# Reading a nanobody interface on a WYL domain

A phenylalanine sits on one of the strands of the target, a WYL domain-containing protein from Siminovitchia, among hydrophobic, polar and basic neighbors. The binder is a nanobody of 119 residues. All structures and binding effects here are computed estimates, untested by experiment.

Target: MKQVFERAAMSKGNVEIIYMSSNRQFTKRIIKVLSISNTVIQAYCYQKHSFRTFKIENVLSASPVPSIKSGSLR

Starting nanobody: QVKLQESGGGLVQPGGSLRLSCASSVPIFRFAAVGWYRQAPGKQRELVAGITSSGDTYYADSVKGRFTISRDDAKNTVFLQMNSLTTEDTAVYYCNANVARGGSIYDYWGQGTQVTVSS

Modelled complex:
């Protein structure tokens, strides 16, 4: 899983994640990965239109996705 | 407890430059995803630039090549250098820090600083 984020950070690529939020609800996010550490990912979240910190331990699945722009993912 | 304070806004002519500062009362920026957002009257707030804890940067297309985000950890301060300003850049600019601590994600906002670009 971490290798997916490492590759995405290097290529400025997007990843679709299933993420467990602090209230134990699962959400699907598409994120543009900017950096990864041992514990967190920092990325632009397309759903929230914001720059966010994600805890790696709360990521349940991760899949690389094609580049996303407004209206361009087909 | 954690306080973010923006400064450096003001009135500037088109083509001019301003440098915004976001100072933190606690040294959090080396652990934070930090963003500069702006909101013009009647419009939604938008992210214009971001910097990760490791120093990687993000810019909205509307400001690429004109704005530069940077961080000085010794001063507990994040900066936004804004060059080649146009009237479209007129807005209140907000600093946001998104910090992972103690199993939780904390979100801190400053109060905003006004930038007005007018001839």
């Amino acid at each position: 899983m971490k290798q997916v984020f490492e590759r995405a950070a290097m290529s400025k690529g997007n990843v679709e994640i299933i993420y467990m939020s602090s209230n134990r609800q699962f959400t699907k996010r598409i994120i543009k990965v900017l950096s990864i550490s041992n514990t967190v990912i920092q990325a632009y979240c397309y759903q929230k239109h914001s720059f966010r910190t994600f805890k790696i331990e709360n990521v349940l699945s991760a899949s690389p996705v094609p580049s996303i722009k407004s209206g361009s993912l087909r | 407890q954690v306080k973010l304070q923006e400064s450096g806004g003001g009135l500037v002519q088109p083509g001019g430059s301003l440098r915004l500062s976001c100072a933190s009362s606690v040294p959090i920026f080396r652990f934070a995803a930090v963003g500069w957002y702006r909101q013009a009257p009647g419009k939604q707030r938008e992210l214009v630039a971001g910097i990760t804890s490791s120093g990687d940067t993000y810019y909205a297309d509307s400001v690429k090549g004109r704005f530069t985000i940077s961080r000085d950890d010794a001063k507990n301060t994040v900066f936004l250098q804004m060059n080649s300003l146009t009237t479209e850049d007129t807005a209140v600019y907000y600093c946001n820090a998104n910090v992972a601590r103690g199993g939780s994600i904390y979100d801190y906002w400053g109060q905003g600083t006004q930038v007005t670009v007018s001839s």

Numbering runs sequentially along each chain, without an antibody scheme. At the outset, the nanobody's Ala33, Leu47 and Thr52 surround that phenylalanine, target Phe51, while its CDR3 loop lies along target Thr53 and Lys55. Each mutant is made from, and compared with, the best design so far, called the incumbent.

## p.Ile105Val

Does p.Ile105Val strengthen or weaken the modeled complex? It does neither. In CDR3, Ile105 rests against target Thr53 and Lys55. The shorter valine keeps only the Lys55 contact, apparently at little cost, and the starting design stays.

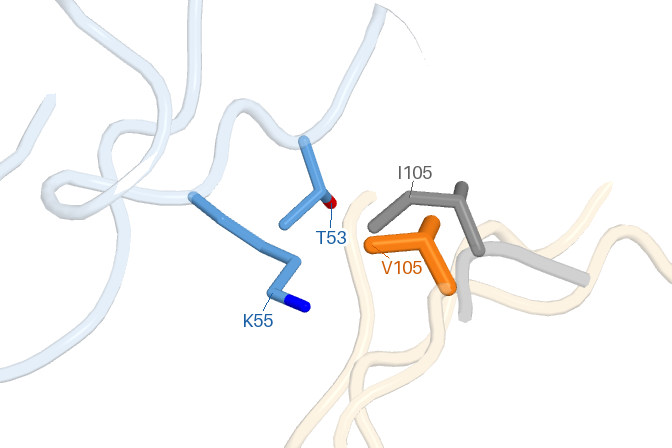
The p.Ile105Val replacement beside target Thr53 and Lys55, with the old side chain gray, the new one orange and target residues blue. In every panel, a dashed line is a polar contact in that particular model; some don't hold up in repeat predictions, and the text doesn't count them.

## p.Thr52Glu

Does p.Thr52Glu improve predicted binding? No, binding declines sharply. Thr52 in CDR2 nestles among target Leu34, Ser35, Gln42 and Phe51, whereas the mutant finds no reliable docking position. A long, charged side chain probably suits this close, partly hydrophobic space poorly.

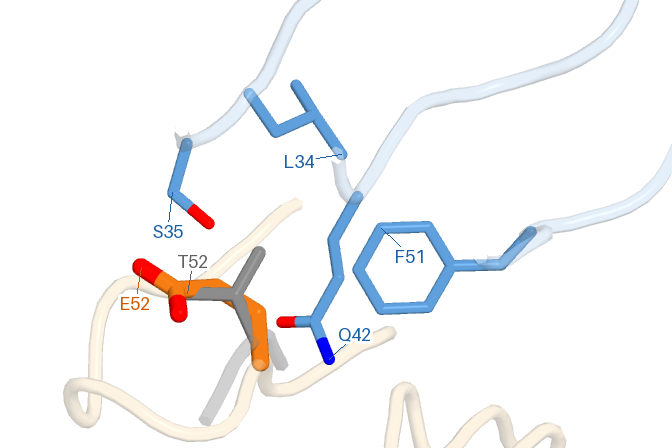
The p.Thr52Glu replacement among target Leu34, Ser35, Gln42 and Phe51.

## p.Thr57Lys

Is the p.Thr57Lys mutant expected to hold the target as well as before? Yes, just as well. Thr57 in CDR2 only grazes target Lys12 and Leu34, and lysine makes no lasting contact. Its flexible chain may simply turn toward solvent. The incumbent stays.

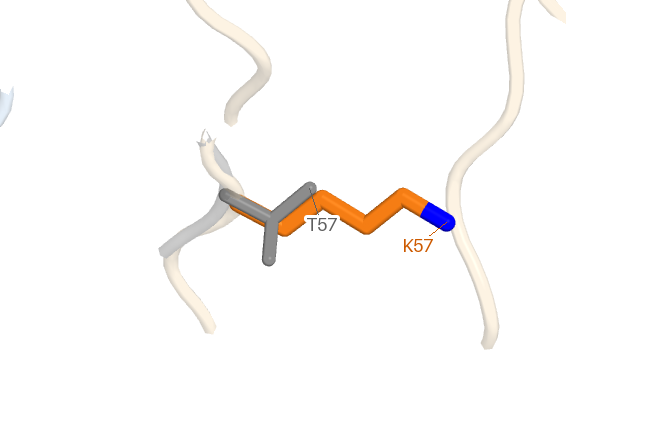
The p.Thr57Lys replacement, with no target residue near enough to draw.

## p.Ser104Thr

How does p.Ser104Thr alter the computed interaction? It leaves it essentially unchanged. Ser104 in CDR3 brushes target Lys55, and threonine has no persistent partner. Little seems to depend on that touch, and the replacement is not kept.

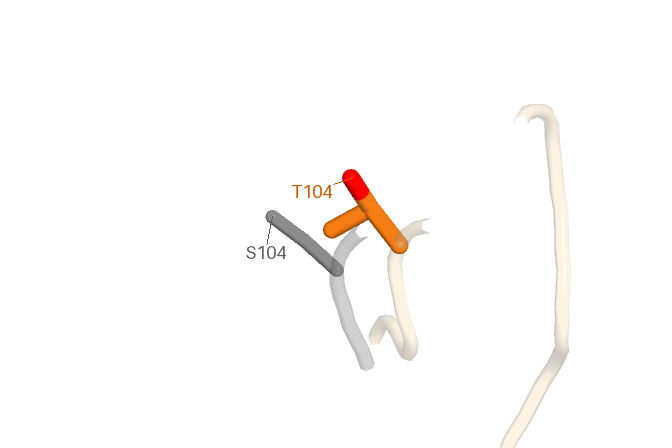
The p.Ser104Thr replacement, with no target residue close enough to show.

## p.Gly50Ser

Would p.Gly50Ser leave the nanobody binding any differently? Yes, far more weakly, by prediction. Gly50 in CDR2 lies just within reach of target Phe51, and with serine the complex has no dependable arrangement. Glycine's lack of a side chain may be what leaves room for the ring.

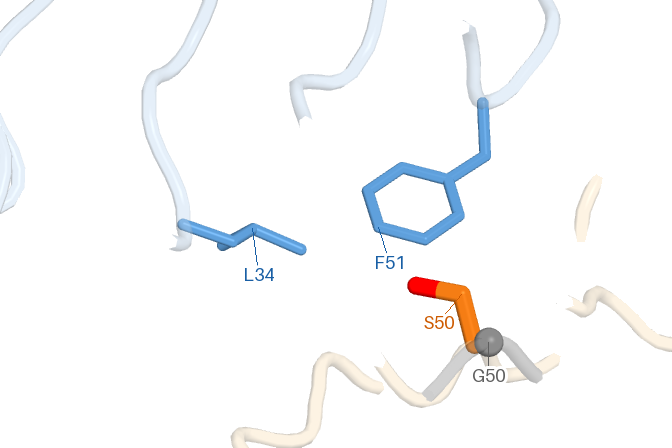
The p.Gly50Ser replacement near target Leu34 and Phe51.

## p.Ala100Val

Is the p.Ala100Val mutant predicted to be a stronger or weaker binder? Neither, it is about on par. Ala100 in CDR3 skims target Val40 and Thr53. Valine sits more firmly against Thr53, but this brings no evident benefit, so alanine stays.

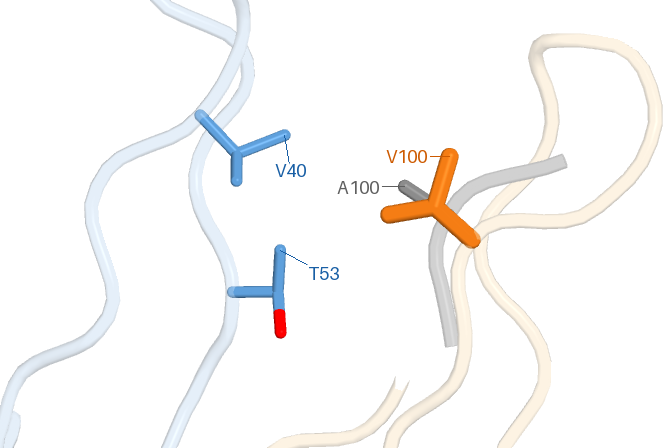
The p.Ala100Val replacement beside target Val40 and Thr53.

## p.Phe31Gly

Does p.Phe31Gly tighten or loosen the modeled complex? It does neither. Position 31 in CDR1 has only a glancing contact with target Gln42, with or without its ring. The aromatic side chain therefore seems to contribute little, and the incumbent stands.

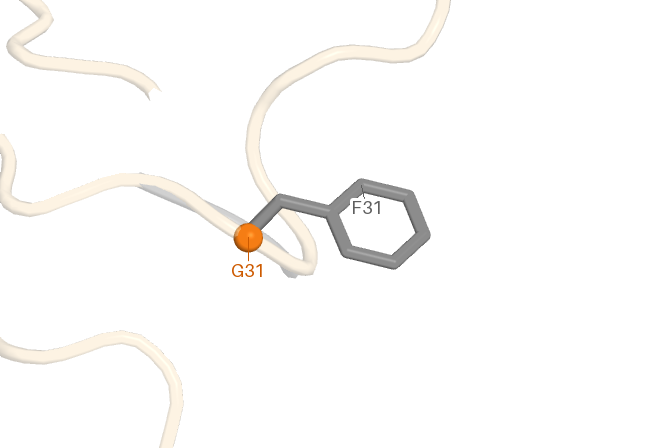
The p.Phe31Gly replacement, with no target residue within drawing range.

## p.Ile51Val and p.Asn98Leu

Do p.Ile51Val and p.Asn98Leu together improve computed binding? No, it falls steeply, and the mutant cannot be placed with confidence. The nanobody's Ile51, in CDR2, only grazes target Phe51. Asn98 in CDR3 hydrogen-bonds to both the backbone and side chain of target Thr53. Leucine lacks the amide involved, a plausible cause, although this pair cannot separate the two replacements.

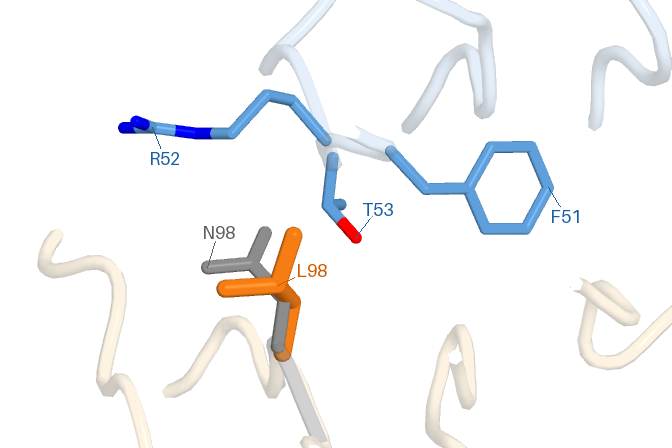
The p.Asn98Leu replacement, laid onto the earlier pose, near target Phe51, Arg52 and Thr53.

## p.Asn98Gly

Is the p.Asn98Gly mutant predicted to hold on as well as the incumbent? No, much less well. The hydrogen-bond network with target Thr53 gives way to an uncertain docking. Here Asn98 changes alone, and since neither glycine nor leucine offers a polar side chain, its amide looks like an anchor.

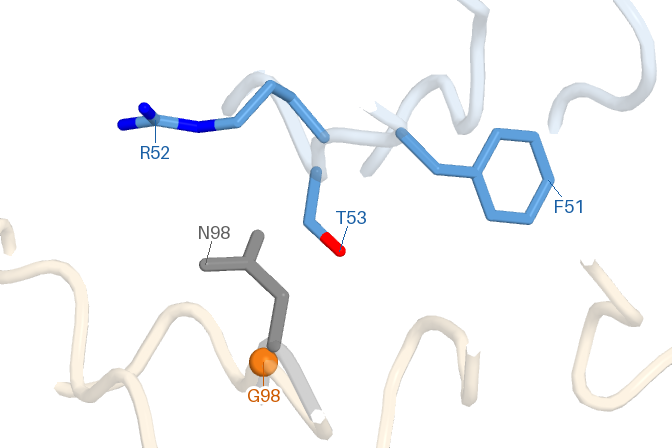
The p.Asn98Gly replacement, overlaid on the earlier pose, beside target Phe51, Arg52 and Thr53.

## p.Ile51Val and p.Gly103Ser

How do p.Ile51Val and p.Gly103Ser alter the modeled interaction? They leave it about the same. The nanobody's Val51 grazes target Phe51 as isoleucine does, and Ser103 in CDR3 retains glycine's backbone hydrogen bond to target Lys55. A salt bridge appears between the nanobody's Asp107 and target Arg52, without net benefit. Neither replacement is kept, but valine's tolerance here further implicates Leu98 in the earlier pair.

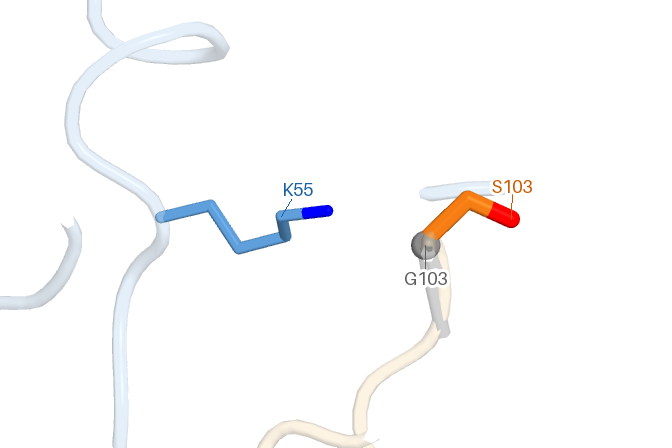
The p.Gly103Ser replacement next to target Lys55.

## p.Gly103Arg

Would p.Gly103Arg change how the nanobody binds? Yes, it is predicted to bind more strongly. Arg103 preserves the backbone hydrogen bond to target Lys55, and neighboring Gly102 gains one to the same residue. The CDR3 loop may be better seated, though these contacts show no direct role for the arginine side chain. This mutant becomes the incumbent.

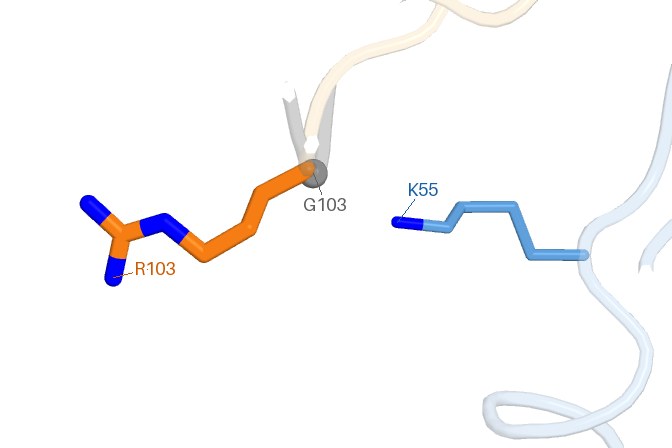
The p.Gly103Arg replacement next to target Lys55.

## p.Asp56Asn and p.Asp107Thr

Is the mutant with p.Asp56Asn and p.Asp107Thr a stronger or weaker binder? Far weaker in the prediction, with no settled placement. Asp56 in CDR2 lightly touches target Leu34 and Ser35, and Asp107 in CDR3 brushes target Arg52. Removing two negative charges opposite a basic surface may hurt, but neither replacement can be singled out.

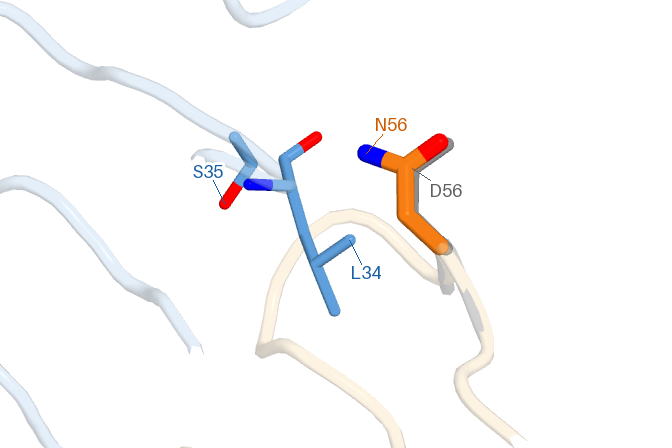
The p.Asp56Asn replacement, laid onto the earlier pose, near target Leu34 and Ser35.

## p.Phe31Met and p.Ser54His

Do p.Phe31Met and p.Ser54His strengthen or weaken the computed complex? They weaken it greatly, leaving the docking unresolved. Beforehand, Phe31 skims target Gln42, and Ser54 in CDR2 skims target Ser35. Since position 31 tolerates glycine, crowding by histidine is a reasonable suspicion, but it is not tested alone.

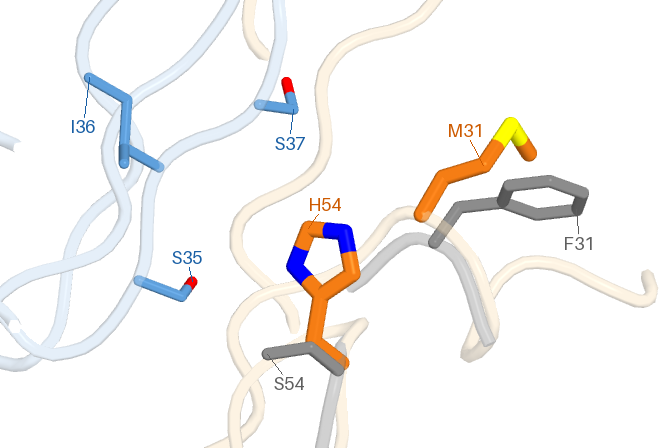
The p.Ser54His and p.Phe31Met mutant, with target Ser35, Ile36 and Ser37.

## p.Thr57Trp

Does p.Thr57Trp improve predicted binding over the incumbent? No, binding drops markedly. Threonine's faint contacts with target Lys12 and Leu34 give way to a complex with no trustworthy arrangement. Flexible lysine is tolerated here, so the trouble may be tryptophan's rigid bulk.

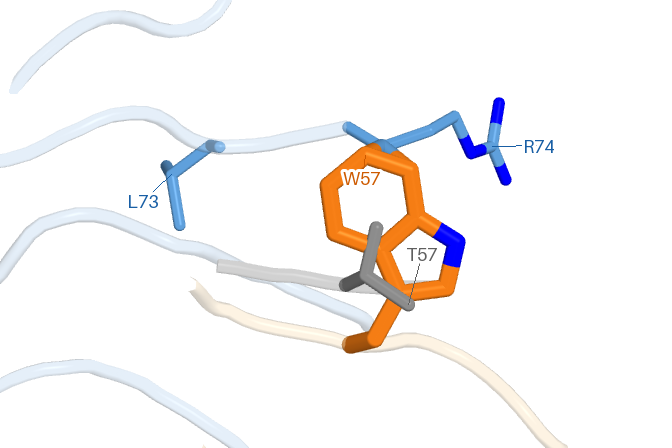
The p.Thr57Trp replacement near target Leu73 and Arg74.

## p.Thr52Ala and p.Ala100Leu

With p.Thr52Ala and p.Ala100Leu, is the nanobody expected to hold on as well as before? Yes, and far better. Ala52 keeps threonine's contact with target Leu34 but gives up Ser35, Gln42 and Phe51. Leu100 reaches target Val40 and Lys55, where alanine only skims Val40 and Thr53. The backbone of the nanobody's Phe31 gains a hydrogen bond to target Gln42, while Gly102 loses its bond to Lys55.

A smaller residue at 52 may ease a tight fit while leucine adds hydrophobic contact, but the credit belongs to the pair. Both enter the new incumbent.

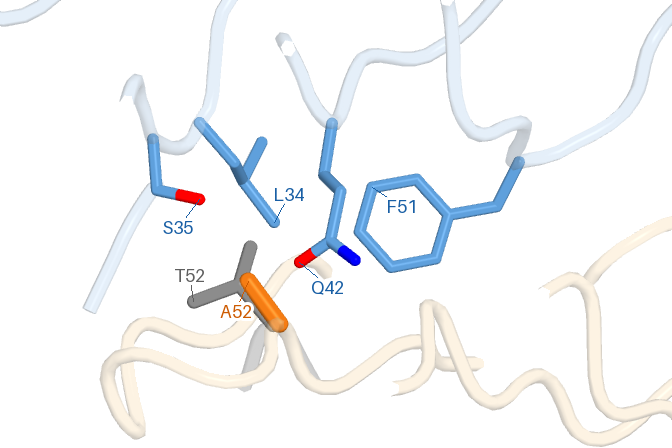
The p.Thr52Ala replacement among target Leu34, Ser35, Gln42 and Phe51.

## p.Leu100Gly

How does p.Leu100Gly alter the predicted interaction? It greatly diminishes it. Glycine loses leucine's contacts with target Val40 and Lys55 and merely brushes Thr53. A new hydrogen bond from the nanobody's Asn98 to the backbone of target Phe51 does not compensate. Leucine's reach probably matters, given that the shorter valine offers no gain over alanine, though glycine may also loosen the loop. Leu100 stays.

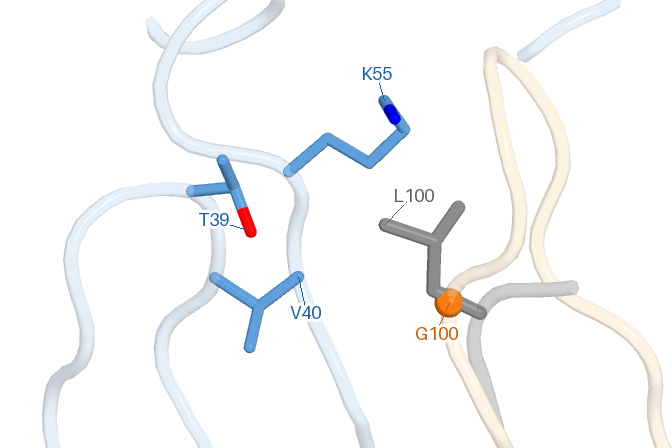
The p.Leu100Gly replacement near target Thr39, Val40 and Lys55.

## p.Tyr58Ile

Would p.Tyr58Ile leave the nanobody binding any differently? Yes, more strongly, according to the model. In the incumbent, Tyr58 of CDR2 lies against target Lys32 and Leu34. Isoleucine keeps these partners and adds Leu73 and Arg74 at the target's C-terminal end. The nanobody's Tyr59 and Asp61 also form backbone-to-backbone hydrogen bonds with target Arg74 and Ser72, respectively. The smaller hydrophobic side chain seems to let this tail settle alongside the nanobody. The replacement is carried forward.

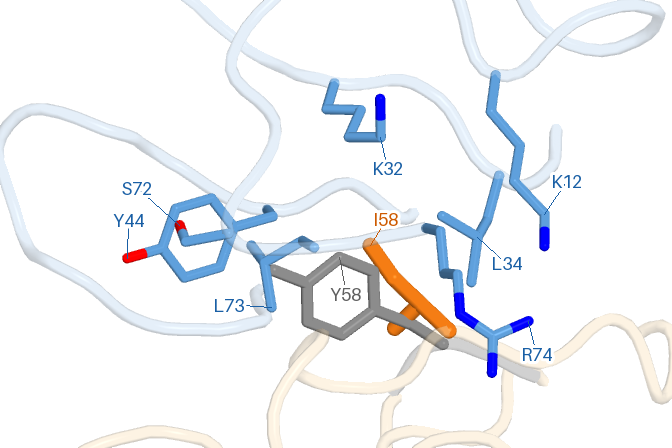
The p.Tyr58Ile replacement with target residues including Lys32, Leu34, Leu73 and Arg74.

## p.Ile51Val and p.Asn96Asp

Is the mutant with p.Ile51Val and p.Asn96Asp predicted to be stronger or weaker? Much weaker. The nanobody's Val51 still grazes target Phe51. Position 96 in CDR3 trades a light touch on that ring for a salt bridge with target Lys32, while the nanobody's Ala33 loses contact with target Arg52. The new charge may pull the interface out of its preferred fit. Valine's earlier tolerance points toward aspartate without isolating it, and both replacements are dropped.

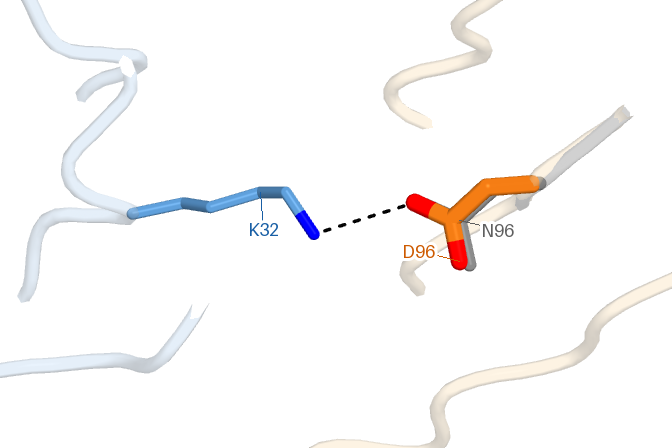
The p.Asn96Asp replacement near target Lys32, with the old binder laid onto the new pose.

## p.Arg103Asp

Does p.Arg103Asp strengthen or weaken the modeled complex? It does neither. In the incumbent, Arg103 forms a salt bridge with target Glu57 but also sits near the like-charged Lys55. Aspartate sheds both the attraction and the repulsion, which may cancel, and keeps the backbone hydrogen bond to Lys55. Positive charge thus seems inessential, and the contacts leave arginine's earlier advantage over glycine largely unexplained. Arg103 stays.

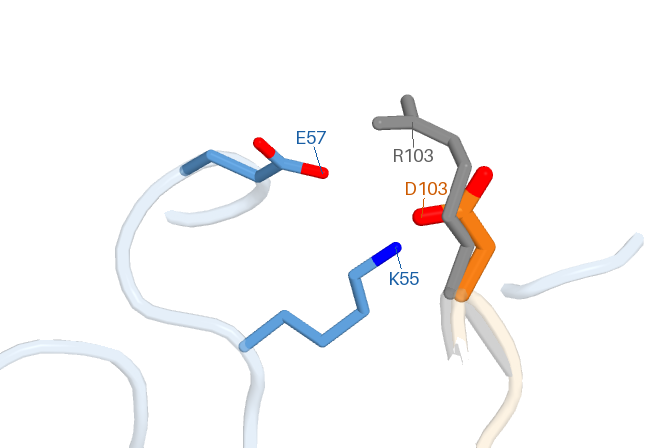
The p.Arg103Asp replacement beside target Lys55 and Glu57.

## What this target asks of a binder

The best design overall carries p.Thr52Ala, p.Tyr58Ile, p.Ala100Leu and p.Gly103Arg. It is predicted to bind far better than the starting nanobody, with a confidently modeled interface.

Final nanobody: QVKLQESGGGLVQPGGSLRLSCASSVPIFRFAAVGWYRQAPGKQRELVAGIASSGDTIYADSVKGRFTISRDDAKNTVFLQMNSLTTEDTAVYYCNANVLRGRSIYDYWGQGTQVTVSS

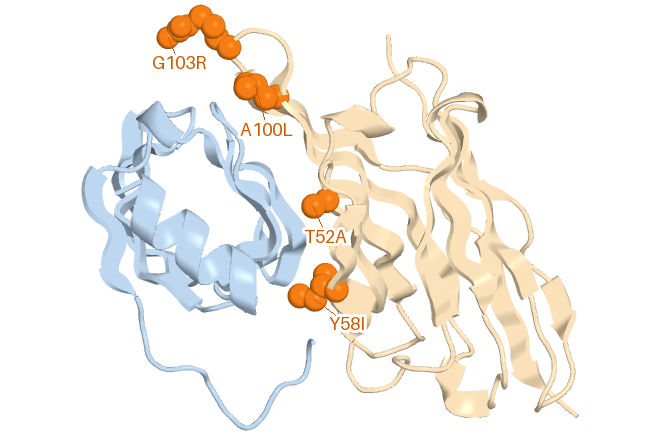
The whole final complex, with the target pale blue, the nanobody pale orange and the changed side chains as orange spheres.

The predictions favor a close fit around target Phe51, with glycine at nanobody position 50 and a small, uncharged residue at 52. The nanobody's Ala33, Tyr37 and Leu47 also contact this region, and Ser53 hydrogen-bonds to target Gln42, though none of these is varied.

In CDR3, they favor asparagine at 98 for hydrogen bonding to target Thr53, and a hydrophobic side chain at 100 long enough to reach target Val40 and Lys55. Position 103 bonds to Lys55 through its backbone and accepts either charge. In CDR2, isoleucine at 58 is preferred to tyrosine, apparently because it accommodates the target's tail. Positions 31, 104 and 105 tolerate the single replacements tried.

The predictions disfavor serine at 50, glutamate at 52, tryptophan at 57 and glycine at 98 or 100. Paired replacements also urge caution over histidine at 54, aspartate at 96, leucine at 98 and removing the negative charges at 56 and 107 together. Overall, fit and well-placed hydrogen bonds appear to count for more here than an added salt bridge.